Client: My target is a KTSC domain-containing protein from Sphingobium, possibly just one domain of it: MIERVTFDDEAHTLCISFRQTGKYLYYDVPAIIFDELCKAVSVGTFFNEQIRGRFACRRDPERRHFGPTD

My starting binder is a nanobody: EVQLVESGGGLVQPGGSLRLSCAASGFTFSSYNAIGWVRRAPGKGEELVARLEPKSGTTSYADSVKGRFTISADISKNTAYLQMNSLRVEDTAVYYCAKWVIDYGGTRTLEIYWGQGTLVTVSS

Predicted starting complex, target first:
């Protein structure tokens, strides 16, 4: 399950935080992708169909989680 | 700390009805919120069941539930409801409440807060 998505308009970088697997950075992402994700019927399905495997990505080594323990 | 607590699940016969509730606690936000229900049937991935944008009144439903399920909300209490009518065996799933918080400030952010889920079993 996706818990948080941030988009940096200047860097064109999408950061996705998953509940169980941590944070992933996606590079060279158009702003429209973030807008469509927010409107998607299913955020998880949109990710799998429109984001996963379509943009260069890496795992965020800091693995920040915006929950009670952080 | 934001928490979502689902209630109202249980066992019901085909053709029956249930009403799910999702109470949020912690802080409340902000211009571009949505609240809704996502379900996971055994051996299946996530399916968005219903989503409501309280500011605009816009609703969305999965095709499989249109005409049978109705989402509503009491915005002042951060509470959403899912009225499920004409239930079918294939509606059997764990139903999760979700709250979407969208912030268009300096960095665009979508946060999704998840409840722990409530089980709905539709069986003879």
């Amino acid at each position: 399950m996706i818990e948080r998505v941030t988009f940096d308009d200047e860097a064109h970088t999408l950061c996705i935080s998953f509940r169980q697997t941590g944070k992933y950075l996606y590079y060279d992402v158009p702003a429209i992708i973030f807008d469509e994700l927010c409107k998607a019927v299913s955020v998880g399905t949109f990710f799998n169909e429109q984001i996963r495997g379509r943009f260069a990505c890496r795992r965020d080594p800091e693995r920040r989680h915006f929950g009670p323990t952080d | 700390e934001v928490q979502l607590v689902e209630s109202g699940g249980g066992l019901v016969q085909p053709g029956g009805s249930l009403r799910l509730s999702c109470a949020a606690s912690g802080f409340t936000f902000s211009s571009y919120n949505a609240i809704g229900w996502v379900r996971r049937a055994p051996g299946k991935g996530e399916e968005l069941v219903a989503r409501l944008e309280p500011k605009s009144g816009t609703t969305s439903y999965a095709d499989s539930v249109k005409g049978r399920f109705t989402i509503s909300a009491d915005i002042s209490k951060n509470t959403a409801y899912l009225q499920m009518n004409s239930l079918r065996v294939e509606d059997t799933a764990v139903y999760y409440c979700a709250k979407w918080v969208i912030d268009y400030g300096g960095t665009r952010t979508l946060e999704i807060y998840w409840g722990q889920g409530t089980l709905v079993t539709v069986s003879s």

How does it sit on the target?

Consultant: The structures and binding outcomes here are all computed predictions, not measurements. Numbering runs sequentially along each chain, not by an antibody scheme.

CDR3 lies alongside a target strand, with binder R108, L110 and I112 making backbone hydrogen bonds to target F7, V5 and E3. Binder R108 also forms salt bridges with target D9 and D35, as binder E111 does with target R4. Binder I102, L110 and I112 cover a nonpolar patch that includes target F34, C38 and V43. In CDR2, R51 hydrogen-bonds to the backbone of target C38, while the framework meets target M1, I2, V41 and S42.

Client: Should the binder with Y104V/R108L/L110V be considered a gain-of-binding variant?

Consultant: No, it is predicted to lose binding. The backbone bonds survive and binder T109 gains a hydrogen bond to target T6, but leucine cannot form the salt bridges to target D9 and D35. The shorter V110 also stops packing against target V5. Either loss could matter, while position 104 has no steady contact before or after.

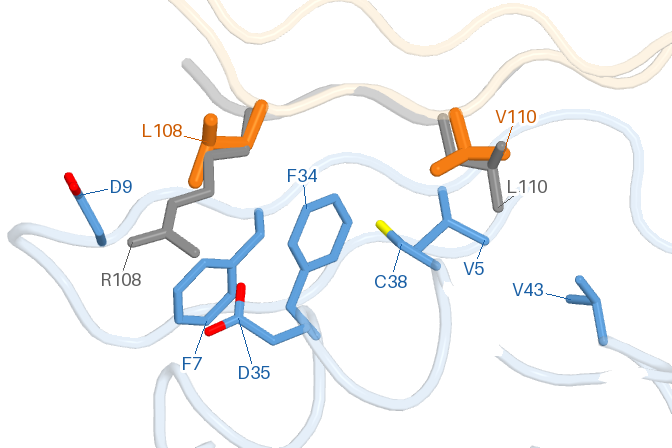
R108L/L110V near target V5, D9, F34 and D35, with old side chains gray, new ones orange and target residues blue. In every panel, a dashed line is a polar contact in that particular model; some don't hold up in repeat predictions, and the text doesn't count them.

Client: For Y104L/E111Y/I112F, which way does binding move?

Consultant: Downward: predicted binding deteriorates. The variant has no reliable placement, so I can only reason from the old contacts. E111Y removes the salt bridge to target R4, and phenylalanine may be too bulky where I112 fits against target I2, E3 and V43.

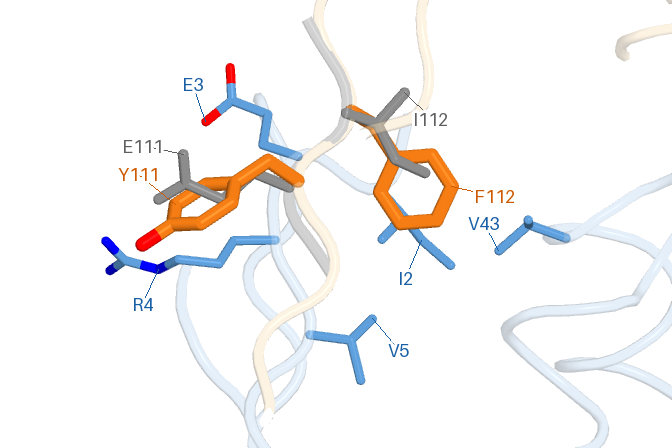
E111Y/I112F beside target I2, E3, R4 and V43.

Client: So if I introduce R108L/T109M/E111F, does binding go down?

Consultant: Yes, it is predicted to drop sharply, and the pose becomes uncertain. This step removes the charges that pair with target D9, D35 and R4, and replaces the threonine resting against that arginine. Nonpolar side chains probably suit these charged partners poorly.

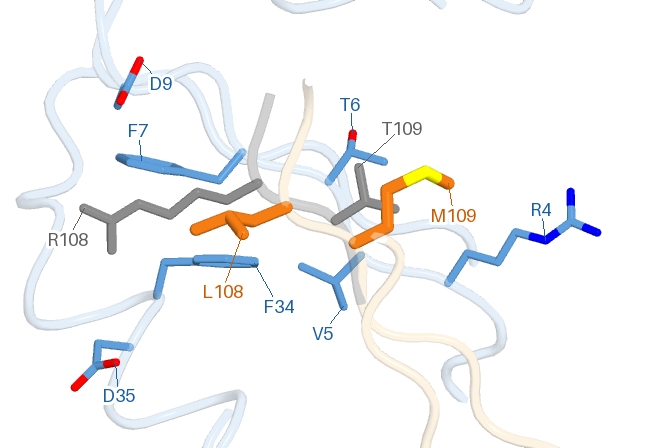
R108L/T109M with target R4, T6, D9 and D35.

Client: With R51M/R108W/T109W, should we expect the binder to improve?

Consultant: No, expect a steep decline. Methionine cannot reproduce R51's hydrogen bond to target C38, and tryptophan offers no charge to target D9 and D35. Two large rings may also crowd the paired strands, though there is no dependable pose to confirm it.

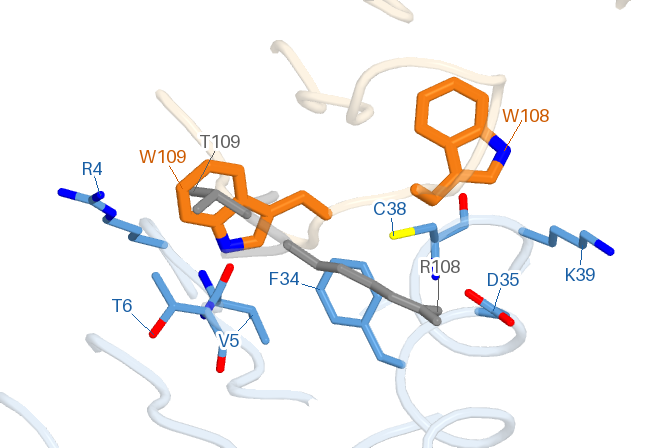
R108W/T109W laid onto the working design's pose, near target R4, T6, F34 and D35.

Client: After R51Q/R108K/L110T, does it bind more or less avidly?

Consultant: Much less avidly, the prediction suggests, with no settled placement. Lysine keeps the charge at 108 but may not span target D9 and D35 as arginine's broad tip does. Threonine offers target V5 and F34 less nonpolar surface, and glutamine may not reach target C38.

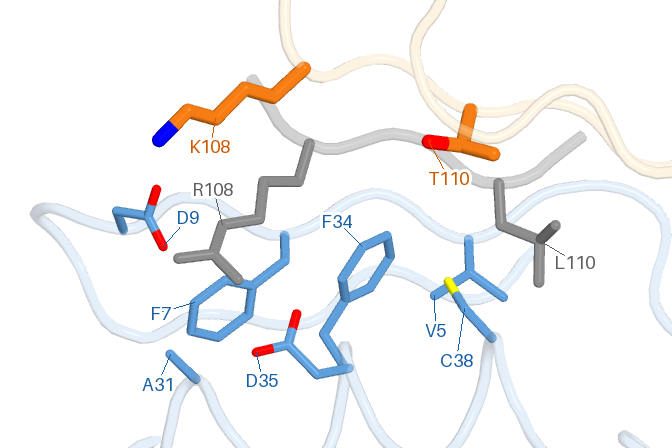
R108K/L110T superimposed on the working design's pose, with target V5, D9, F34 and D35.

Client: Does R51L/I102L/L110I count as a gain in binding?

Consultant: No, it is a predicted loss, and the new contacts are unclear. R51L gives up the hydrogen bond to target C38. The other edits look conservative, but both move a side-chain branch next to that same cysteine, so shape may matter as well as hydrophobicity.

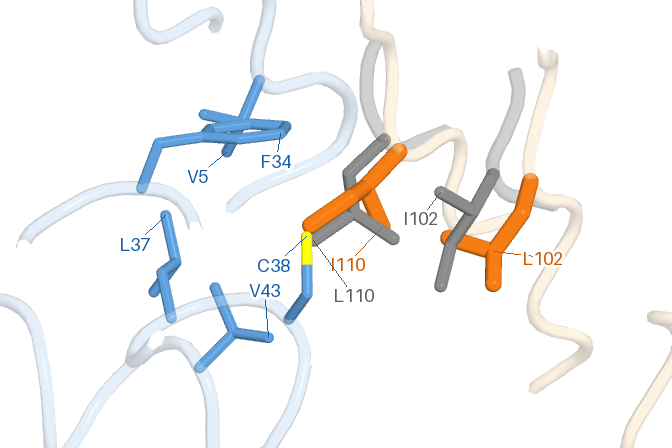
I102L/L110I around target V5, F34 and C38.

Client: What is the direction of any change for R51M/R108Y/T109F?

Consultant: Steeply downward in the prediction, with no trustworthy pose. Both binder arginines go again, along with their polar links to target C38, D9 and D35. Tyrosine could in principle pack against target F7 and F34, but the added rings apparently do not compensate.

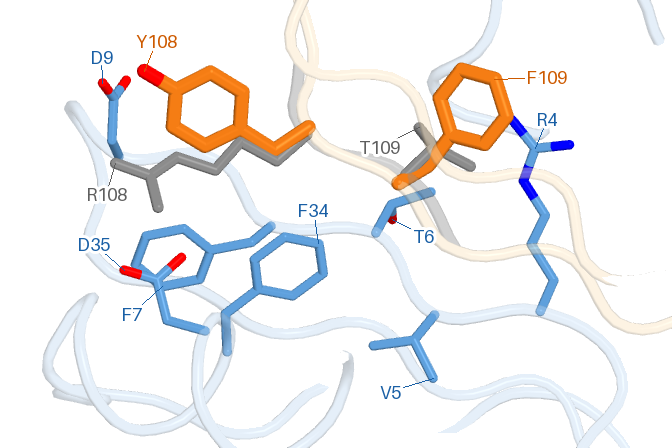
R108Y/T109F alongside target R4, F7, D9, F34 and D35.

Client: If I make I102Y/R108I/I112E, does binding fall?

Consultant: Yes, computed binding falls a long way. Besides removing R108's salt bridges, this step puts an acid where I112 meets target I2, V43 and the already negative E3. Charge burial and repulsion are plausible costs, as is tyrosine's bulk near target C38, but the new geometry is unresolved.

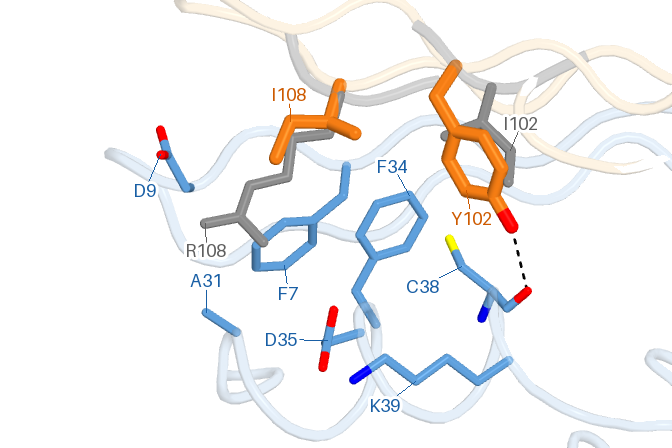
I102Y/R108I near target D9, F34, D35 and C38.

Client: Should we expect improvement from W100I/L110M/I112D?

Consultant: No, expect a large decline, with no clear pose. Binder W100 only grazes target V43, whereas L110 and I112 sit on the nonpolar patch. Aspartate at 112 seems the likeliest problem, being short and charged, though the step does not isolate it.

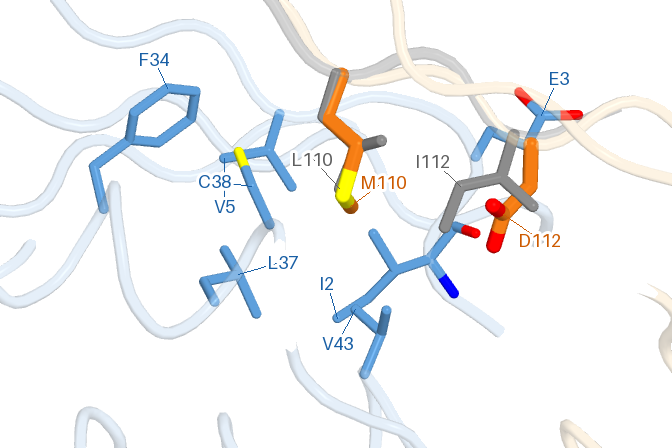
L110M/I112D with target I2, E3, V5, F34 and V43.

Client: Is binding more or less avid after R108V/L110S/E111H?

Consultant: Far less avid, as modelled. The variant cannot be placed with confidence, but it lacks the side chains that form salt bridges to target D9, D35 and R4. Small, polar serine probably also leaves target V5, F34 and C38 poorly covered.

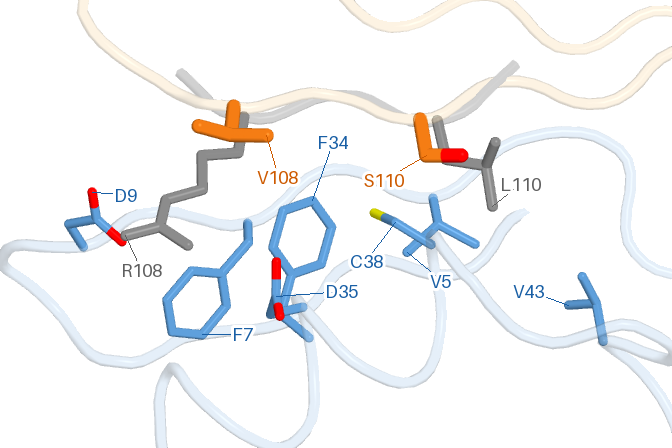
R108V/L110S beside target V5, D9, F34, D35 and C38.

Client: Would you call I102V/L110H/I112L a gain-of-binding variant?

Consultant: No, it is predicted to lose heavily, and its placement is doubtful. All the charged side chains remain, which suggests that the nonpolar contacts matter in their own right. Histidine brings a polar ring to leucine's place against target V5 and F34, while the other edits reshape the packing on either side.

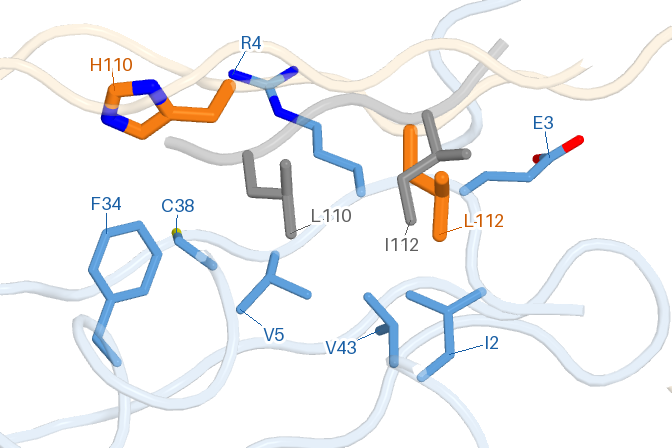
L110H/I112L overlaid on the working design's pose, with target I2, V5, F34 and V43.

Client: Which way does binding go with N33D/D103Y/E111R?

Consultant: Upward: predicted binding improves, and this becomes the working design. R111 trades the salt bridge with target R4 for a nearby like charge, yet still packs against that residue and adds a hydrogen bond to the backbone of target E3. The backbone of binder G115 also gains a bond to target R19. These may outweigh the repulsion. Positions 33 in CDR1 and 103 in CDR3 have no steady contact before or after, but could contribute indirectly.

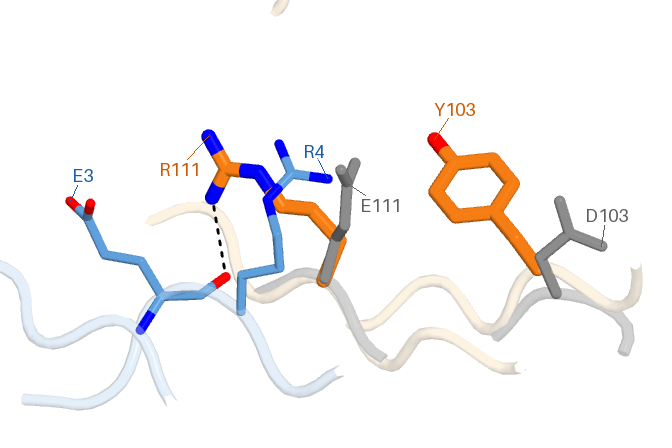
D103Y/E111R with target E3 and R4.

Client: If I now add L110Q/R111A/I112K, does binding go down?

Consultant: Yes, the predicted drop is large, and no reliable pose emerges. Alanine cannot make R111's side-chain bond to target E3. Glutamine and lysine bring polar groups to positions facing target F34, C38, I2 and V43, where shedding water is probably costly.

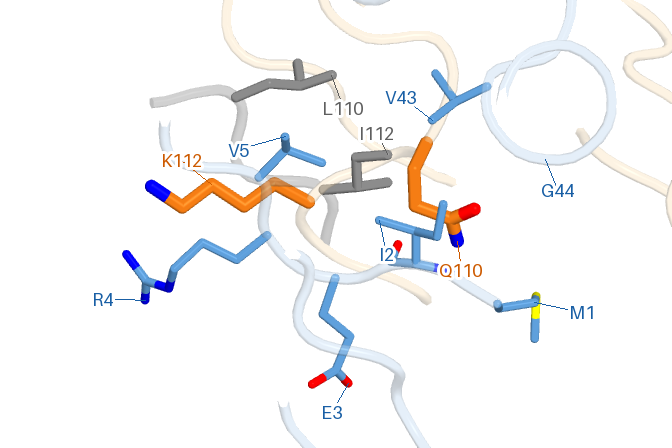
L110Q/I112K placed on the working design's pose, near target I2, E3, V5 and V43.

Client: Should T107S/T109L/R111K improve the binder?

Consultant: No, expect a decline. K111 keeps a positive charge near target R4 but loses both the packing there and the hydrogen bond to target E3, while S107 loses threonine's contact with target D8. L109 adds packing on target T6, and contacts appear elsewhere with target V5, F7 and V41, apparently without making up the difference.

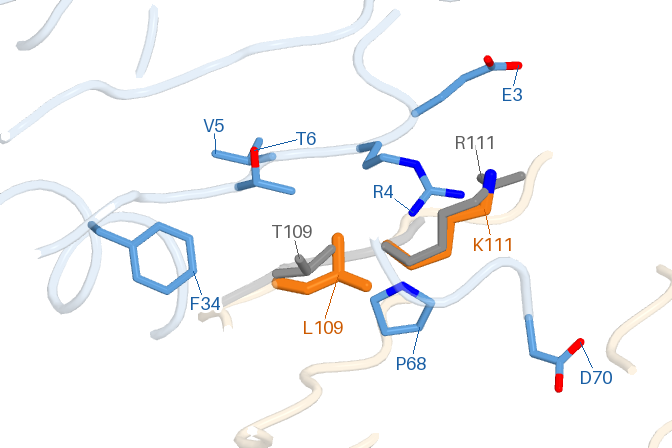
T109L/R111K among target E3, R4, T6 and D70.

Client: After P54L/V101T/R111E, does it hold the target more or less avidly?

Consultant: Less avidly, by prediction. Glutamate restores the salt bridge to target R4 but gives up the bond to target E3, and binder L110 and I112 lose packing on target V43 and I2, respectively. That hints that arginine suits 111 better, although the edits at 54 and 101, which have no steady contact in either form, could affect loop shape.

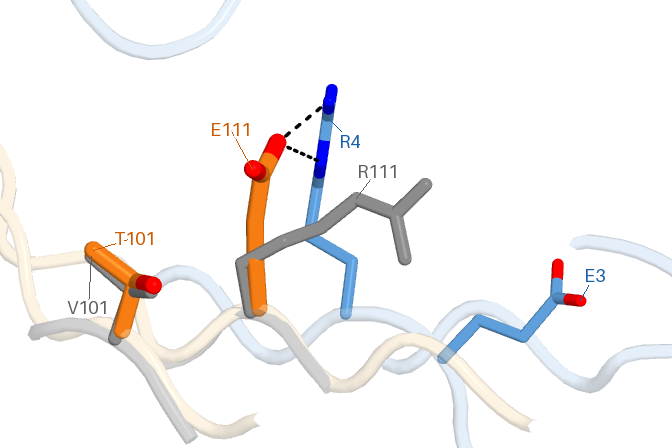
V101T/R111E with target E3 and R4.

Client: Should T28S/S31N/W100Y be considered a gain of binding?

Consultant: Yes, the predicted gain is large, and these edits join the working design. Where tryptophan only brushes target V43, Y100 packs against it, perhaps because the smaller ring fits better. Binder R51 and S60 also gain packing on target V41, and binder T107 on target F7. The CDR1 positions 28 and 31 make no steady contact either way, so W100Y is the likeliest cause, though it is not tested alone.

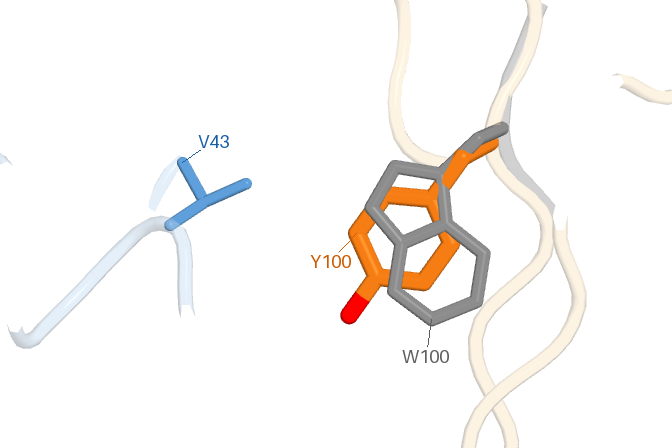
W100Y beside target V43.

Client: For Y100A/Y103D/Y104R, what is the direction?

Consultant: Sharply downward, as computed. Alanine loses Y100's contact with target V43, and aspartate loses the packing that Y103 now makes on target P68. Position 104 still has no steady partner. Binder R51's hydrogen bond, now to the backbone of target A40, also disappears, as does some packing on target T6 and F7, suggesting a wider loosening.

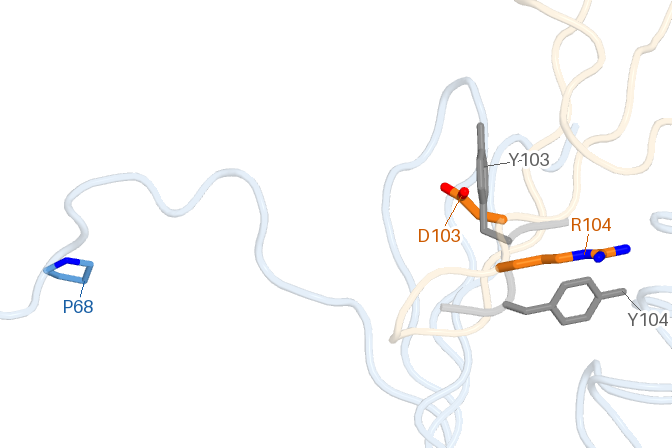
Y103D/Y104R with target P68.

Client: And if I introduce R51T/T109V/R111L, does binding drop?

Consultant: Yes, it is expected to drop greatly. T51 loses the bond to target A40 and hardly reaches target V41, and V109 keeps contact with target T6 but not R4. L111 still packs on target R4 but loses the bond to target E3 and a salt bridge that R111 now makes with target D70. The arginines' reach and polar tips probably matter, though their shares cannot be separated.

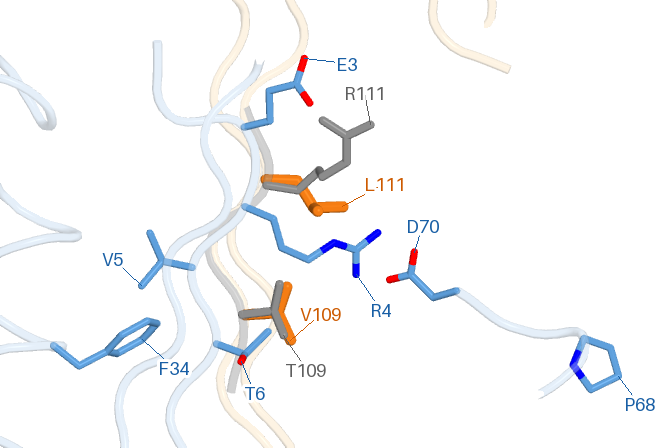
T109V/R111L near target E3, R4, T6 and D70.

Client: Which design comes out best overall?

Consultant: The one carrying T28S/S31N/N33D/W100Y/D103Y/E111R. Its interface is confidently modelled, and it is predicted to bind far better than the start. Its sequence is: EVQLVESGGGLVQPGGSLRLSCAASGFSFSNYDAIGWVRRAPGKGEELVARLEPKSGTTSYADSVKGRFTISADISKNTAYLQMNSLRVEDTAVYYCAKYVIYYGGTRTLRIYWGQGTLVTVSS

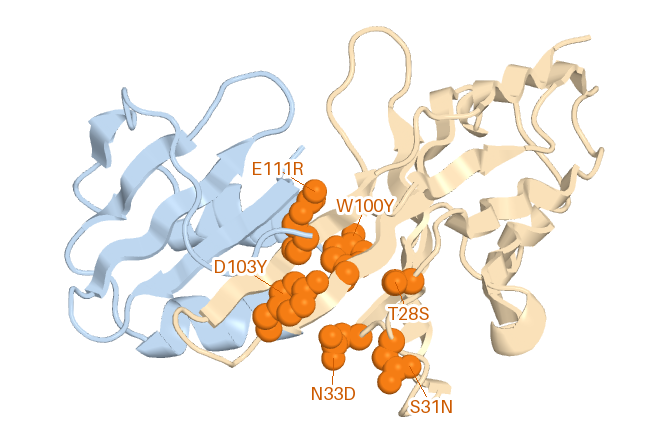
The whole final complex, with the target pale blue, the binder pale orange and side chains that differ from the start as orange spheres.

Client: So what does this target want from a binder?

Consultant: The predictions favor a CDR3 that pairs its backbone with target E3, V5 and F7, with binder L110 and I112 supplying aliphatic packing against target F34, V43 and I2. Around that core they favor arginines: at 108 for target D9 and D35, at 111 for target D70 and the E3 backbone, and at 51 for the target backbone around A40. Tyrosines at 100 and 103 add packing on target V43 and P68.

They disfavor polar or charged side chains at binder 110 and 112, nonpolar replacements for those arginines, and stripping the rings from 100 and 103. Even steps with conservative swaps in the core fare worse. Since every step combines edits, each preference for a single position remains an inference.